Biochemist: The target is a DUF6917 domain-containing protein from Candidatus Bathyarchaeota, and the binder is a 75-residue minibinder.

Target sequence: MVAPYDFRLIAPSVYGDRRPVEGLVVALLHVRFEDRGLRLIETRSRAVRLHDIHELMTTDEDASPGGGADRVRAVAFFEVDRPGLIVAGDMVTVDGEPLGALTGFDEAHMPNHMGIVVKTPSLDEPAVRVGSRVRFSAG

Starting design: SEQEEFERFMLRIIREAKEVQKNPDAKERVKGFRRLISMVQEYKRKETDRKRLVDADDFQTILEYLLQRAEEEAQ

Backbone model:
Amino acid sequence: MVAPYDFRLIAPSVYGDRRPVEGLVVALLHVRFEDRGLRLIETRSRAVRLHDIHELMTTDEDASPGGGADRVRAVAFFEVDRPGLIVAGDMVTVDGEPLGALTGFDEAHMPNHMGIVVKTPSLDEPAVRVGSRVRFSAG
Amino acid sequence: SEQEEFERFMLRIIREAKEVQKNPDAKERVKGFRRLISMVQEYKRKETDRKRLVDADDFQTILEYLLQRAEEEAQ
């Protein structure tokens, strides 16, 4: 049985023709965890709103929605200035340079902010500064 | 059954969302999507099944995106 909520029936290309979501880094965190115990929500997507402030995080683990990660870097807070839908699997860039693929969401700190977790090849400190532009796109 | 009640609820919301999306008046679409989001949120408060909660939450996320688009058009 096909799920009754196929969103393509409402808007033909909700996931396919999504506009990019963007924001500007407003604070750097410079924190690395070896045993963060991060738990990603099972939902694969979130709508982010204009002026939302969210946390950009990275992991080198193969995390996915509903999974977890222990090796995590808290990179930055960023403020959304191009709102929309972000989805696990999105390509994430900072100042036009690839960071990695969005792998899930951490909502442990809601309503204050959401952690947006990106799978990266390593946990080296990424080239991110205050004013850097974070961009999420279908690819 | 509870699964059948969920499916009936979701089909209702999908049908109503399709009607809201057809409305050419963006301010009316905003009202419609806000109402539908509230209905899904109320359903989620009563639901205990993990899979149904995830499905409802995913649908709410899509409604929130459609609401954002309607809000922009209403400006």
């Amino acid at each position: 049985m096909v799920a009754p909520y196929d969103f393509r029936l409402i808007a033909p290309s909700v996931y396919g023709d999504r506009r990019p979501v963007e924001g500007l880094v407003v604070a750097l965190l410079h924190v690395r965890f070896e045993d963060r115990g991060l738990r990603l929500i099972e939902t694969r997507s979130r709508a982010v709103r204009l002026h939302d402030i969210h946390e950009l995080m990275t992991t080198d683990e193969d995390a996915s929605p509903g999974g977890g990660a222990d090796r995590v870097r808290a990179v930055a807070f960023f403020e959304v200035d191009r709102p929309g839908l972000i989805v696990a699997g999105d390509m994430v860039t900072v100042d036009g340079e690839p960071l990695g693929a969005l792998t899930g969401f951490d909502e442990a700190h809601m309503p204050n902010h959401m952690g947006i977790v990106v799978k990266t090849p390593s946990l080296d400190e990424p080239a991110v500064r205050v004013g850097s532009r974070v961009r999420f796109s279908a690819g | 059954s509870e699964q059948e009640e969920f499916e009936r609820f979701m089909l209702r919301i999908i049908r109503e969302a399709k009607e809201v999306q057809k409305n050419p008046d963006a301010k009316e679409r905003v009202k419609g999507f806000r109402r539908l989001i509230s209905m899904v949120q109320e359903y989620k408060r009563k639901e205990t099944d993990r899979k149904r909660l995830v499905d409802a939450d995913d649908f709410q996320t899509i409604l929130e995106y459609l609401l954002q688009r309607a809000e922009e058009e209403a400006q």

How does the binder sit?

Structural biologist: Every structure and outcome here is computed, with nothing measured in a lab. Binder helix 1 lies against the target's P4, Y5, L9 and I10, while helix 3 supplies most of the interface. Its D57, D58 and T61 hydrogen-bond to the target stretch from T43 to R46. Its F59, I62 and Y65 cover a largely hydrophobic target surface that includes F7, V14 and L85.

Biochemist: What would you expect E72D to do to binding?

Structural biologist: Probably weaken it, according to the prediction. Binder E72, late in helix 3, forms a salt bridge with target R19. Aspartate keeps the charge but is one methylene shorter, so it may not reach. The mutant cannot be placed reliably on the target, which leaves that a guess. E72 stays.

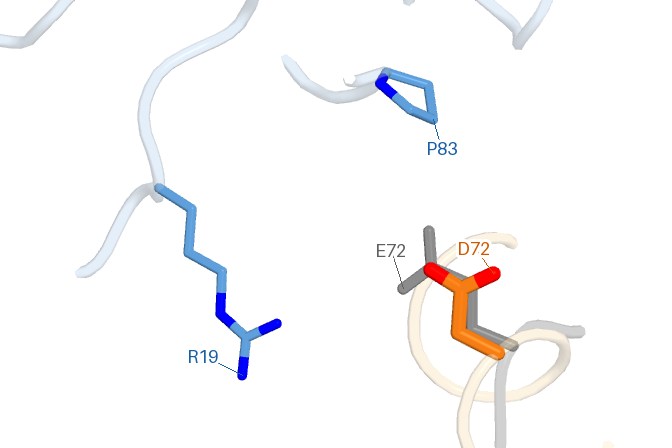
Binder mutation E72D beside target R19 and P83, with the old side chain gray, the new one orange and target residues blue. Throughout, dashed lines are the polar contacts of just the one model drawn; the text counts only contacts that most of the models share.

Biochemist: Does I14D do anything at all?

Structural biologist: Yes, it strengthens predicted binding. This helix 1 position trades contact with target Y5 for target I10. Binder A17, D55 and F59 also stop packing against target I10, Y5 and F7, respectively. Those losses don't readily explain an improvement, but this design becomes the running best.

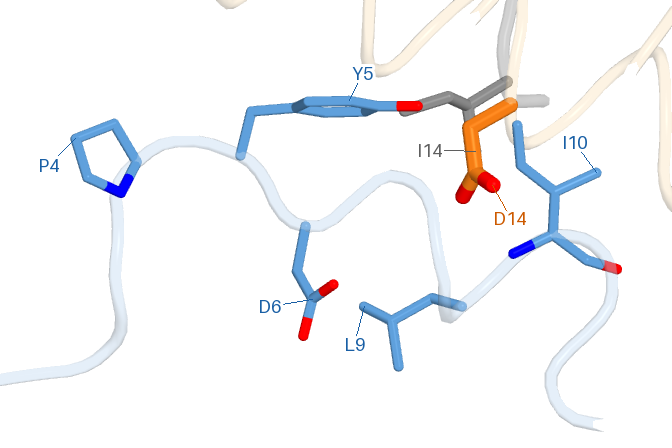
Binder mutation I14D with target P4, Y5, D6, L9 and I10.

Biochemist: Should E7I go into an affinity-maturation round?

Structural biologist: No, it is predicted to undermine binding. In the running best, E7 on binder helix 1 has no lasting contact with the target. Isoleucine reaches target Y5, so an added hydrophobic contact need not make a better design.

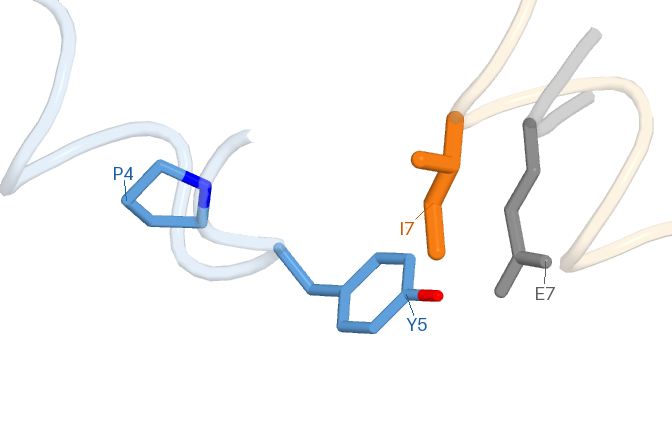
Binder mutation E7I near target P4 and Y5.

Biochemist: Up, down or flat after L11S?

Structural biologist: Flat, as modelled. Neither leucine nor serine at this helix 1 position holds a target contact in this background, which probably explains the tolerance. Binder Y65 loses touch with target V14 at no apparent cost. The running best keeps L11.

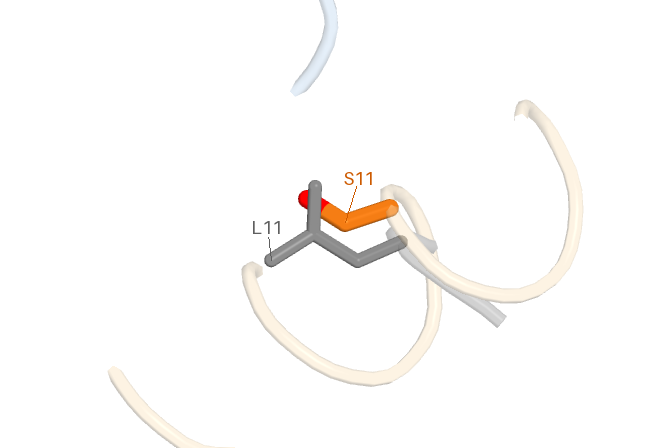
Binder mutation L11S, with no target residue near enough to draw.

Biochemist: How would you rate K18A?

Structural biologist: Most likely very harmful to predicted binding. K18 on binder helix 1 rests against target I10, and alanine would remove the long hydrocarbon stretch that lets lysine do so. The mutant has no trustworthy modelled placement, so that reason is tentative. K18 stays.

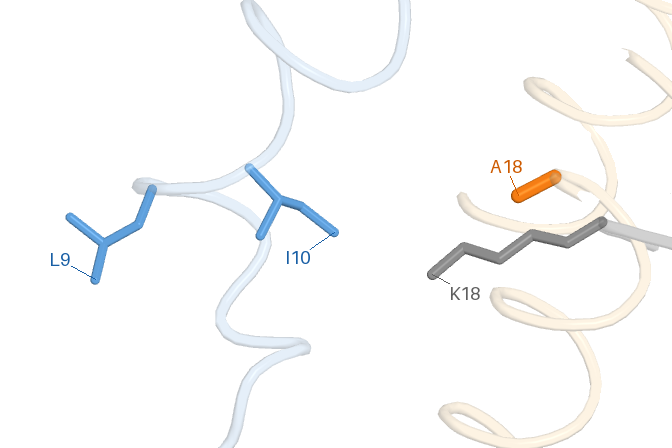
Binder mutation K18A beside target L9 and I10.

Biochemist: What do you expect from D14L?

Structural biologist: Weaker computed binding. Leucine touches target I10 as aspartate does, and binder F59 regains target F7, a contact it had with isoleucine at position 14. Both aliphatic residues trail aspartate, suggesting that this position prefers something polar or charged. D14 stays.

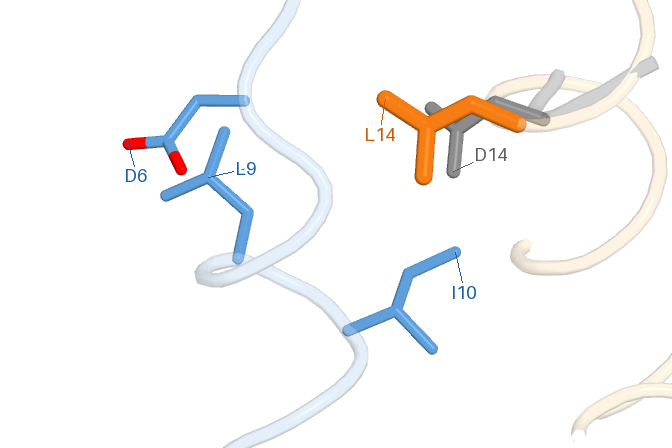
Binder mutation D14L with target D6, L9 and I10.

Biochemist: Does Q68I make any difference?

Structural biologist: Yes, it greatly strengthens predicted binding. Q68 on binder helix 3 hydrogen-bonds to the backbone of target V48 and G84. Isoleucine gives up those bonds and settles against target R49 and P83. The proline ring and the arginine's hydrocarbon stem plausibly suit a nonpolar partner, which also avoids the cost of stripping water from an amide. The running best is now I14D/Q68I.

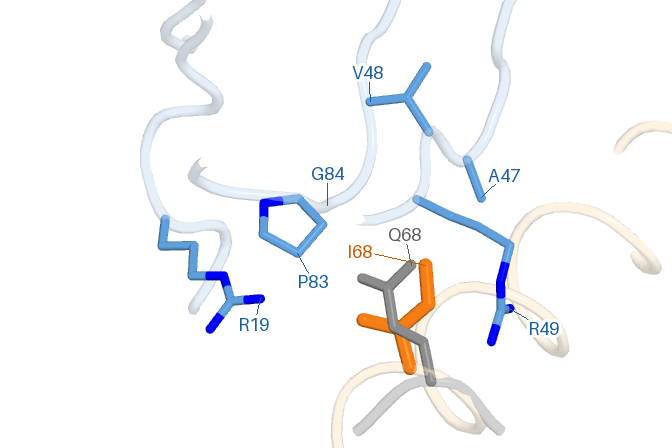
Binder mutation Q68I among target V48, R49, P83 and G84.

Biochemist: Is D57Q one to take forward?

Structural biologist: No, it looks severely damaging to modelled binding. D57 on binder helix 3 hydrogen-bonds to target T43 and forms a salt bridge with target R46. Glutamine touches both but makes neither bond. Binder D58 and T61 also lose hydrogen bonds to target S45 and R46, so the carboxylate seems to support a wider polar network.

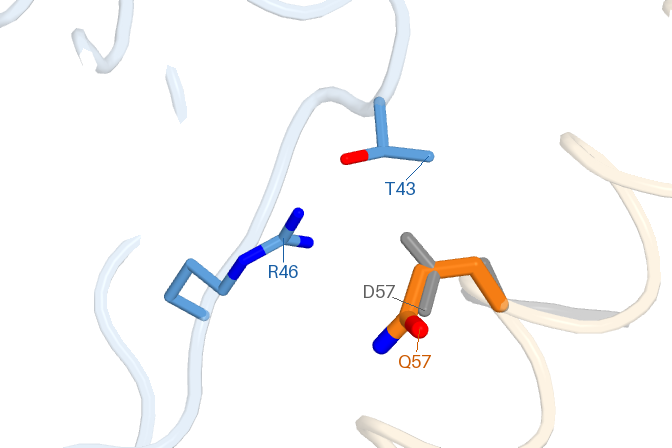
Binder mutation D57Q beside target T43 and R46.

Biochemist: Which way does D14W go, if either?

Structural biologist: Predicted binding goes far down. Tryptophan still meets target I10, and binder D58 and F59 gain contact with target F7, so the contacts alone don't account for the drop. It does fit the pattern of hydrophobic residues doing worse here than aspartate, which stays.

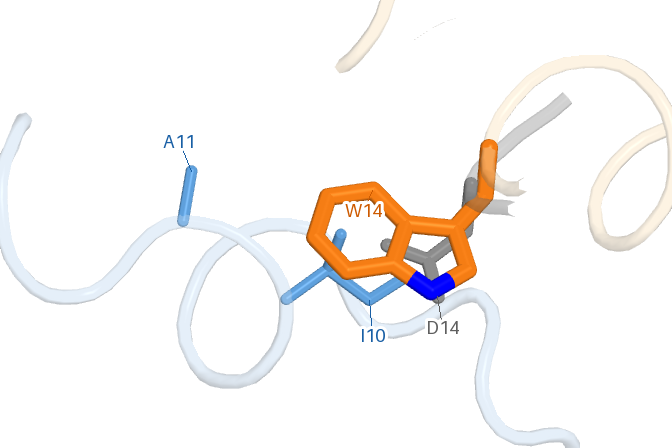
Binder mutation D14W near target I10 and A11.

Biochemist: What is your rating of E7L?

Structural biologist: Harmful, going by the prediction. Binder E7 only grazes target Y5 here, and leucine finds no stable partner. Binder D14 picks up target L9 and binder I62 picks up target I10, without a net benefit. The cause is unclear, but the result echoes E7I, and glutamate remains.

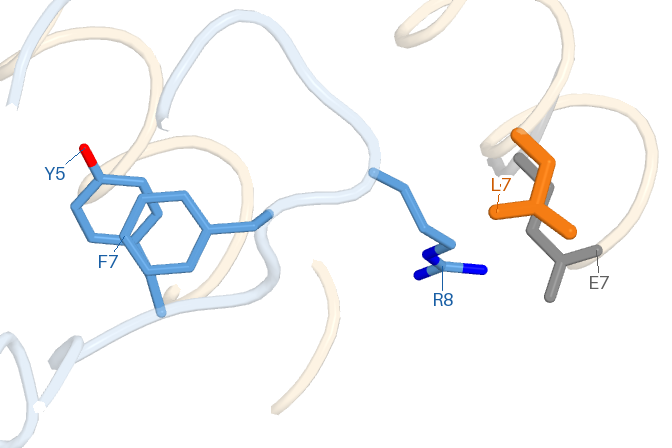
Binder mutation E7L with target Y5, F7 and R8.

Biochemist: What would you expect V54Y to do?

Structural biologist: Weaken binding, as computed. V54 on binder helix 3 sits against target E42, and tyrosine extends to target T43 as well. Contacts change along helix 1 too: binder L11 and K18 gain target Y5 and L9, while binder D14 loses target I10. The larger ring may disturb the fit, and valine is retained.

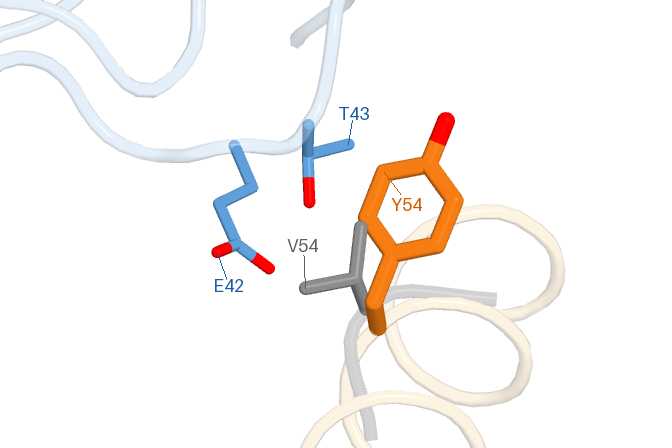
Binder mutation V54Y beside target E42 and T43.

Biochemist: Does D57M have any effect?

Structural biologist: Yes, it sharply weakens predicted binding. Methionine leans on target T43 but offers neither the hydrogen bond to it nor the salt bridge with target R46. Binder D58 again loses its hydrogen bond to target S45. Packing apparently cannot replace the carboxylate, so D57 stays.

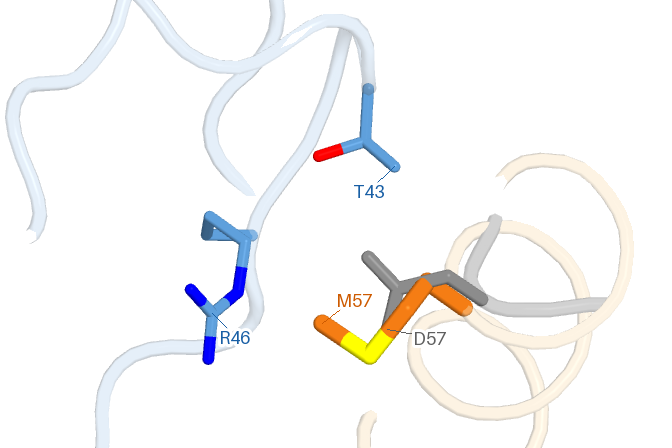
Binder mutation D57M with target T43 and R46.

Biochemist: Does T61S belong in a maturation round?

Structural biologist: Yes, it is predicted to boost binding. T61 on binder helix 3 touches target S45, R46 and A47 and hydrogen-bonds to R46. Serine gives up A47, keeps the rest and adds a hydrogen bond to the backbone of target S45. Binder Y65 also gains one to the backbone of target R19. Dropping the methyl group may let the helix settle better against the target strand. The running best becomes I14D/T61S/Q68I.

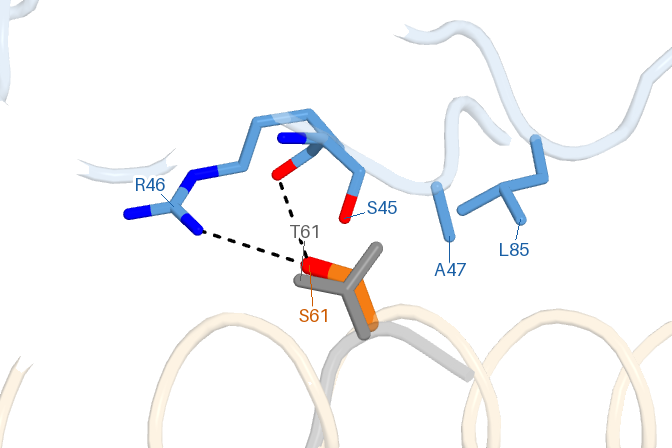
Binder mutation T61S among target S45, R46, A47 and L85.

Biochemist: Up, down or flat with E7D?

Structural biologist: Flat, in the prediction. Binder E7 now touches target P4, and the shorter aspartate loses that contact. Set beside the isoleucine and leucine results, this suggests that charge or polarity matters more here than packing. E7 is kept.

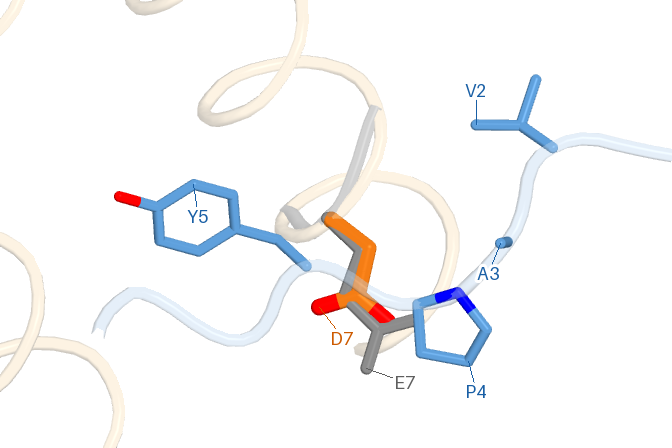
Binder mutation E7D near target V2, A3, P4 and Y5.

Biochemist: How does R69W rate?

Structural biologist: Most likely harmful to modelled binding. R69 on binder helix 3 lies against target R19, so replacing it removes a close pair of positive charges. Tryptophan touches target R19 and M1, but the binder shifts on the target, perhaps to accommodate the rigid ring. R69 stays.

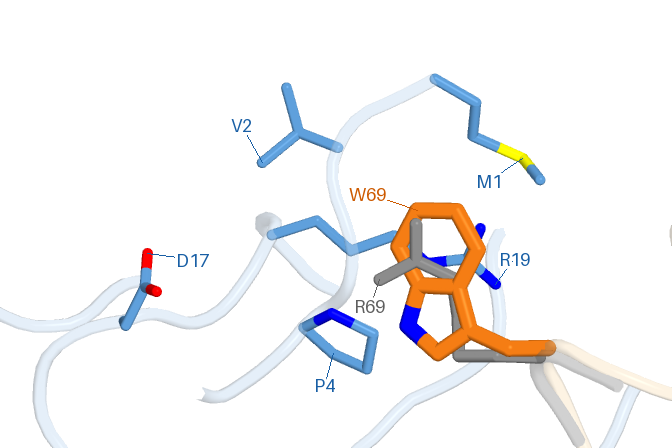
Binder mutation R69W with target M1, D17 and R19.

Biochemist: What do you expect of D57Q now that the binder carries S61?

Structural biologist: Weaker predicted binding again. Glutamine keeps only the packing against target T43, losing the hydrogen bond there and the salt bridge to target R46. Binder V54 gains target T43, but binder D58 loses its salt bridge with target R44, and binder S61 its hydrogen bond to target R46. The network still seems to depend on D57, which stays.

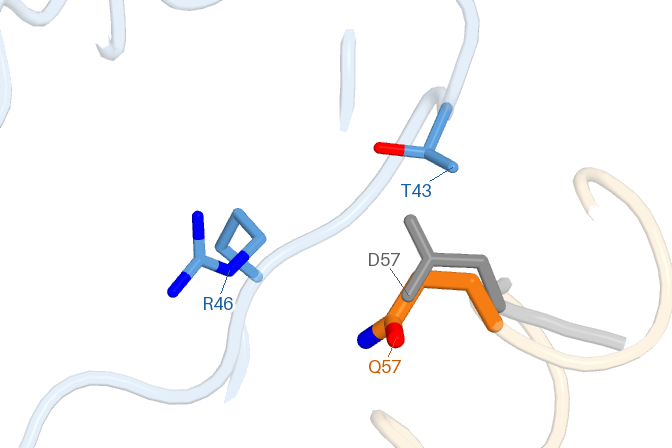
Binder mutation D57Q alongside target T43 and R46.

Biochemist: Does S61Q change anything?

Structural biologist: Not really, it is predicted to be neutral. Glutamine replaces serine's hydrogen bonds to target S45 and R46 with one to the backbone of target A47. Binder D58 loses its bond to the target S45 backbone, while binder E64 gains a salt bridge with target R49. These changes may cancel out, and the running best keeps S61.

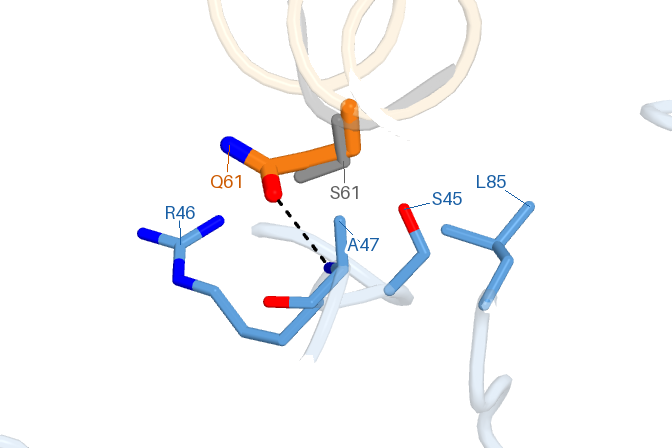
Binder mutation S61Q with target S45, R46, A47 and L85.

Biochemist: Should I62K go into a maturation round?

Structural biologist: It's optional, since computed binding seems unaffected. I62 on binder helix 3 contacts target A11 and Y15, and lysine keeps only Y15. Its methylenes may stand in adequately for isoleucine against that ring. The running best retains I62.

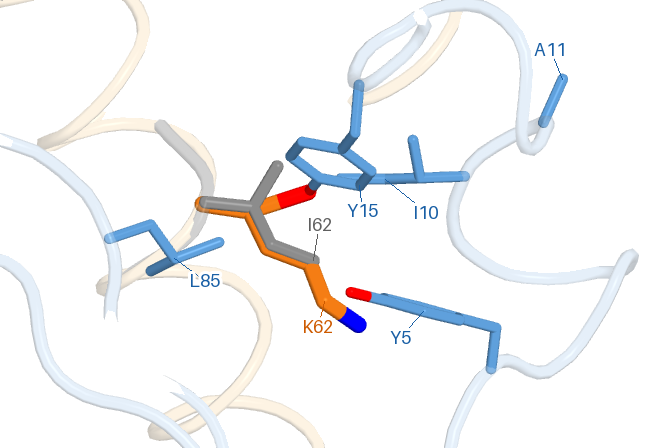
Binder mutation I62K among target I10, A11, Y15 and L85.

Biochemist: And R69Y: up, down or flat?

Structural biologist: Predicted binding is steeply down. Tyrosine still touches target R19, but binder Y65 loses its hydrogen bond to that residue's backbone. Binder D14 and S61 also stop packing against target I10 and R46. As with tryptophan, an aromatic ring here seems to cost more than relieving the like charges gains, so R69 stays.

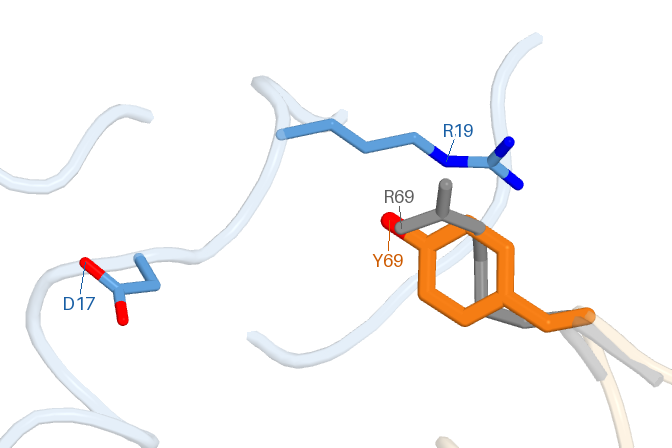
Binder mutation R69Y beside target D17 and R19.

Biochemist: Which design comes out best overall?

Structural biologist: I14D/T61S/Q68I, which has a confidently modelled interface and is predicted to bind far better than the start.

Its sequence: SEQEEFERFMLRIDREAKEVQKNPDAKERVKGFRRLISMVQEYKRKETDRKRLVDADDFQSILEYLLIRAEEEAQ

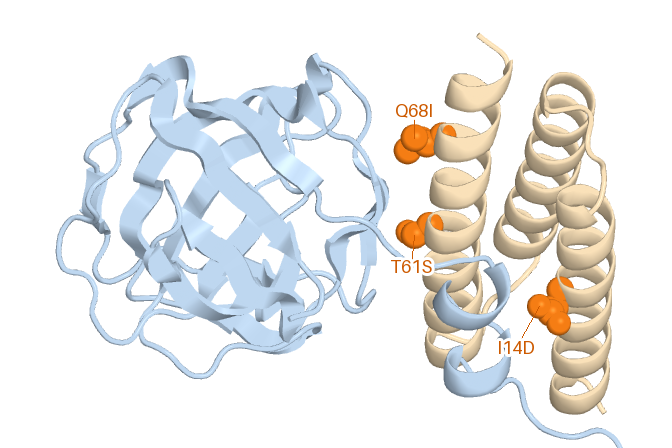
The whole final complex, with the target pale blue, the binder pale orange and the side chains changed by I14D/T61S/Q68I as orange spheres.

Biochemist: So what does this target want from a binder?

Structural biologist: The predictions favor a helix 3 that pairs a polar network with nonpolar packing. They favor aspartate at binder 57, facing target T43 and R46, with binder D58 bonding alongside. At binder 61, serine or glutamine suits the target strand, perhaps because neither has threonine's branch next to the backbone. Isoleucine at binder 68, against target R49 and P83, gives the largest predicted gain. Target R19 is met by binder Y65, R69 and E72, with glutamate preferred to aspartate at 72.

On helix 1, they favor aspartate at 14, lysine at 18 and an acidic residue at 7. Binder positions 11 and 62 each tolerate the one substitution tried. The changes to avoid in the binder are hydrophobic residues at 7 or 14, tyrosine at 54, aromatics at 69, alanine at 18 and loss of the charge at 57.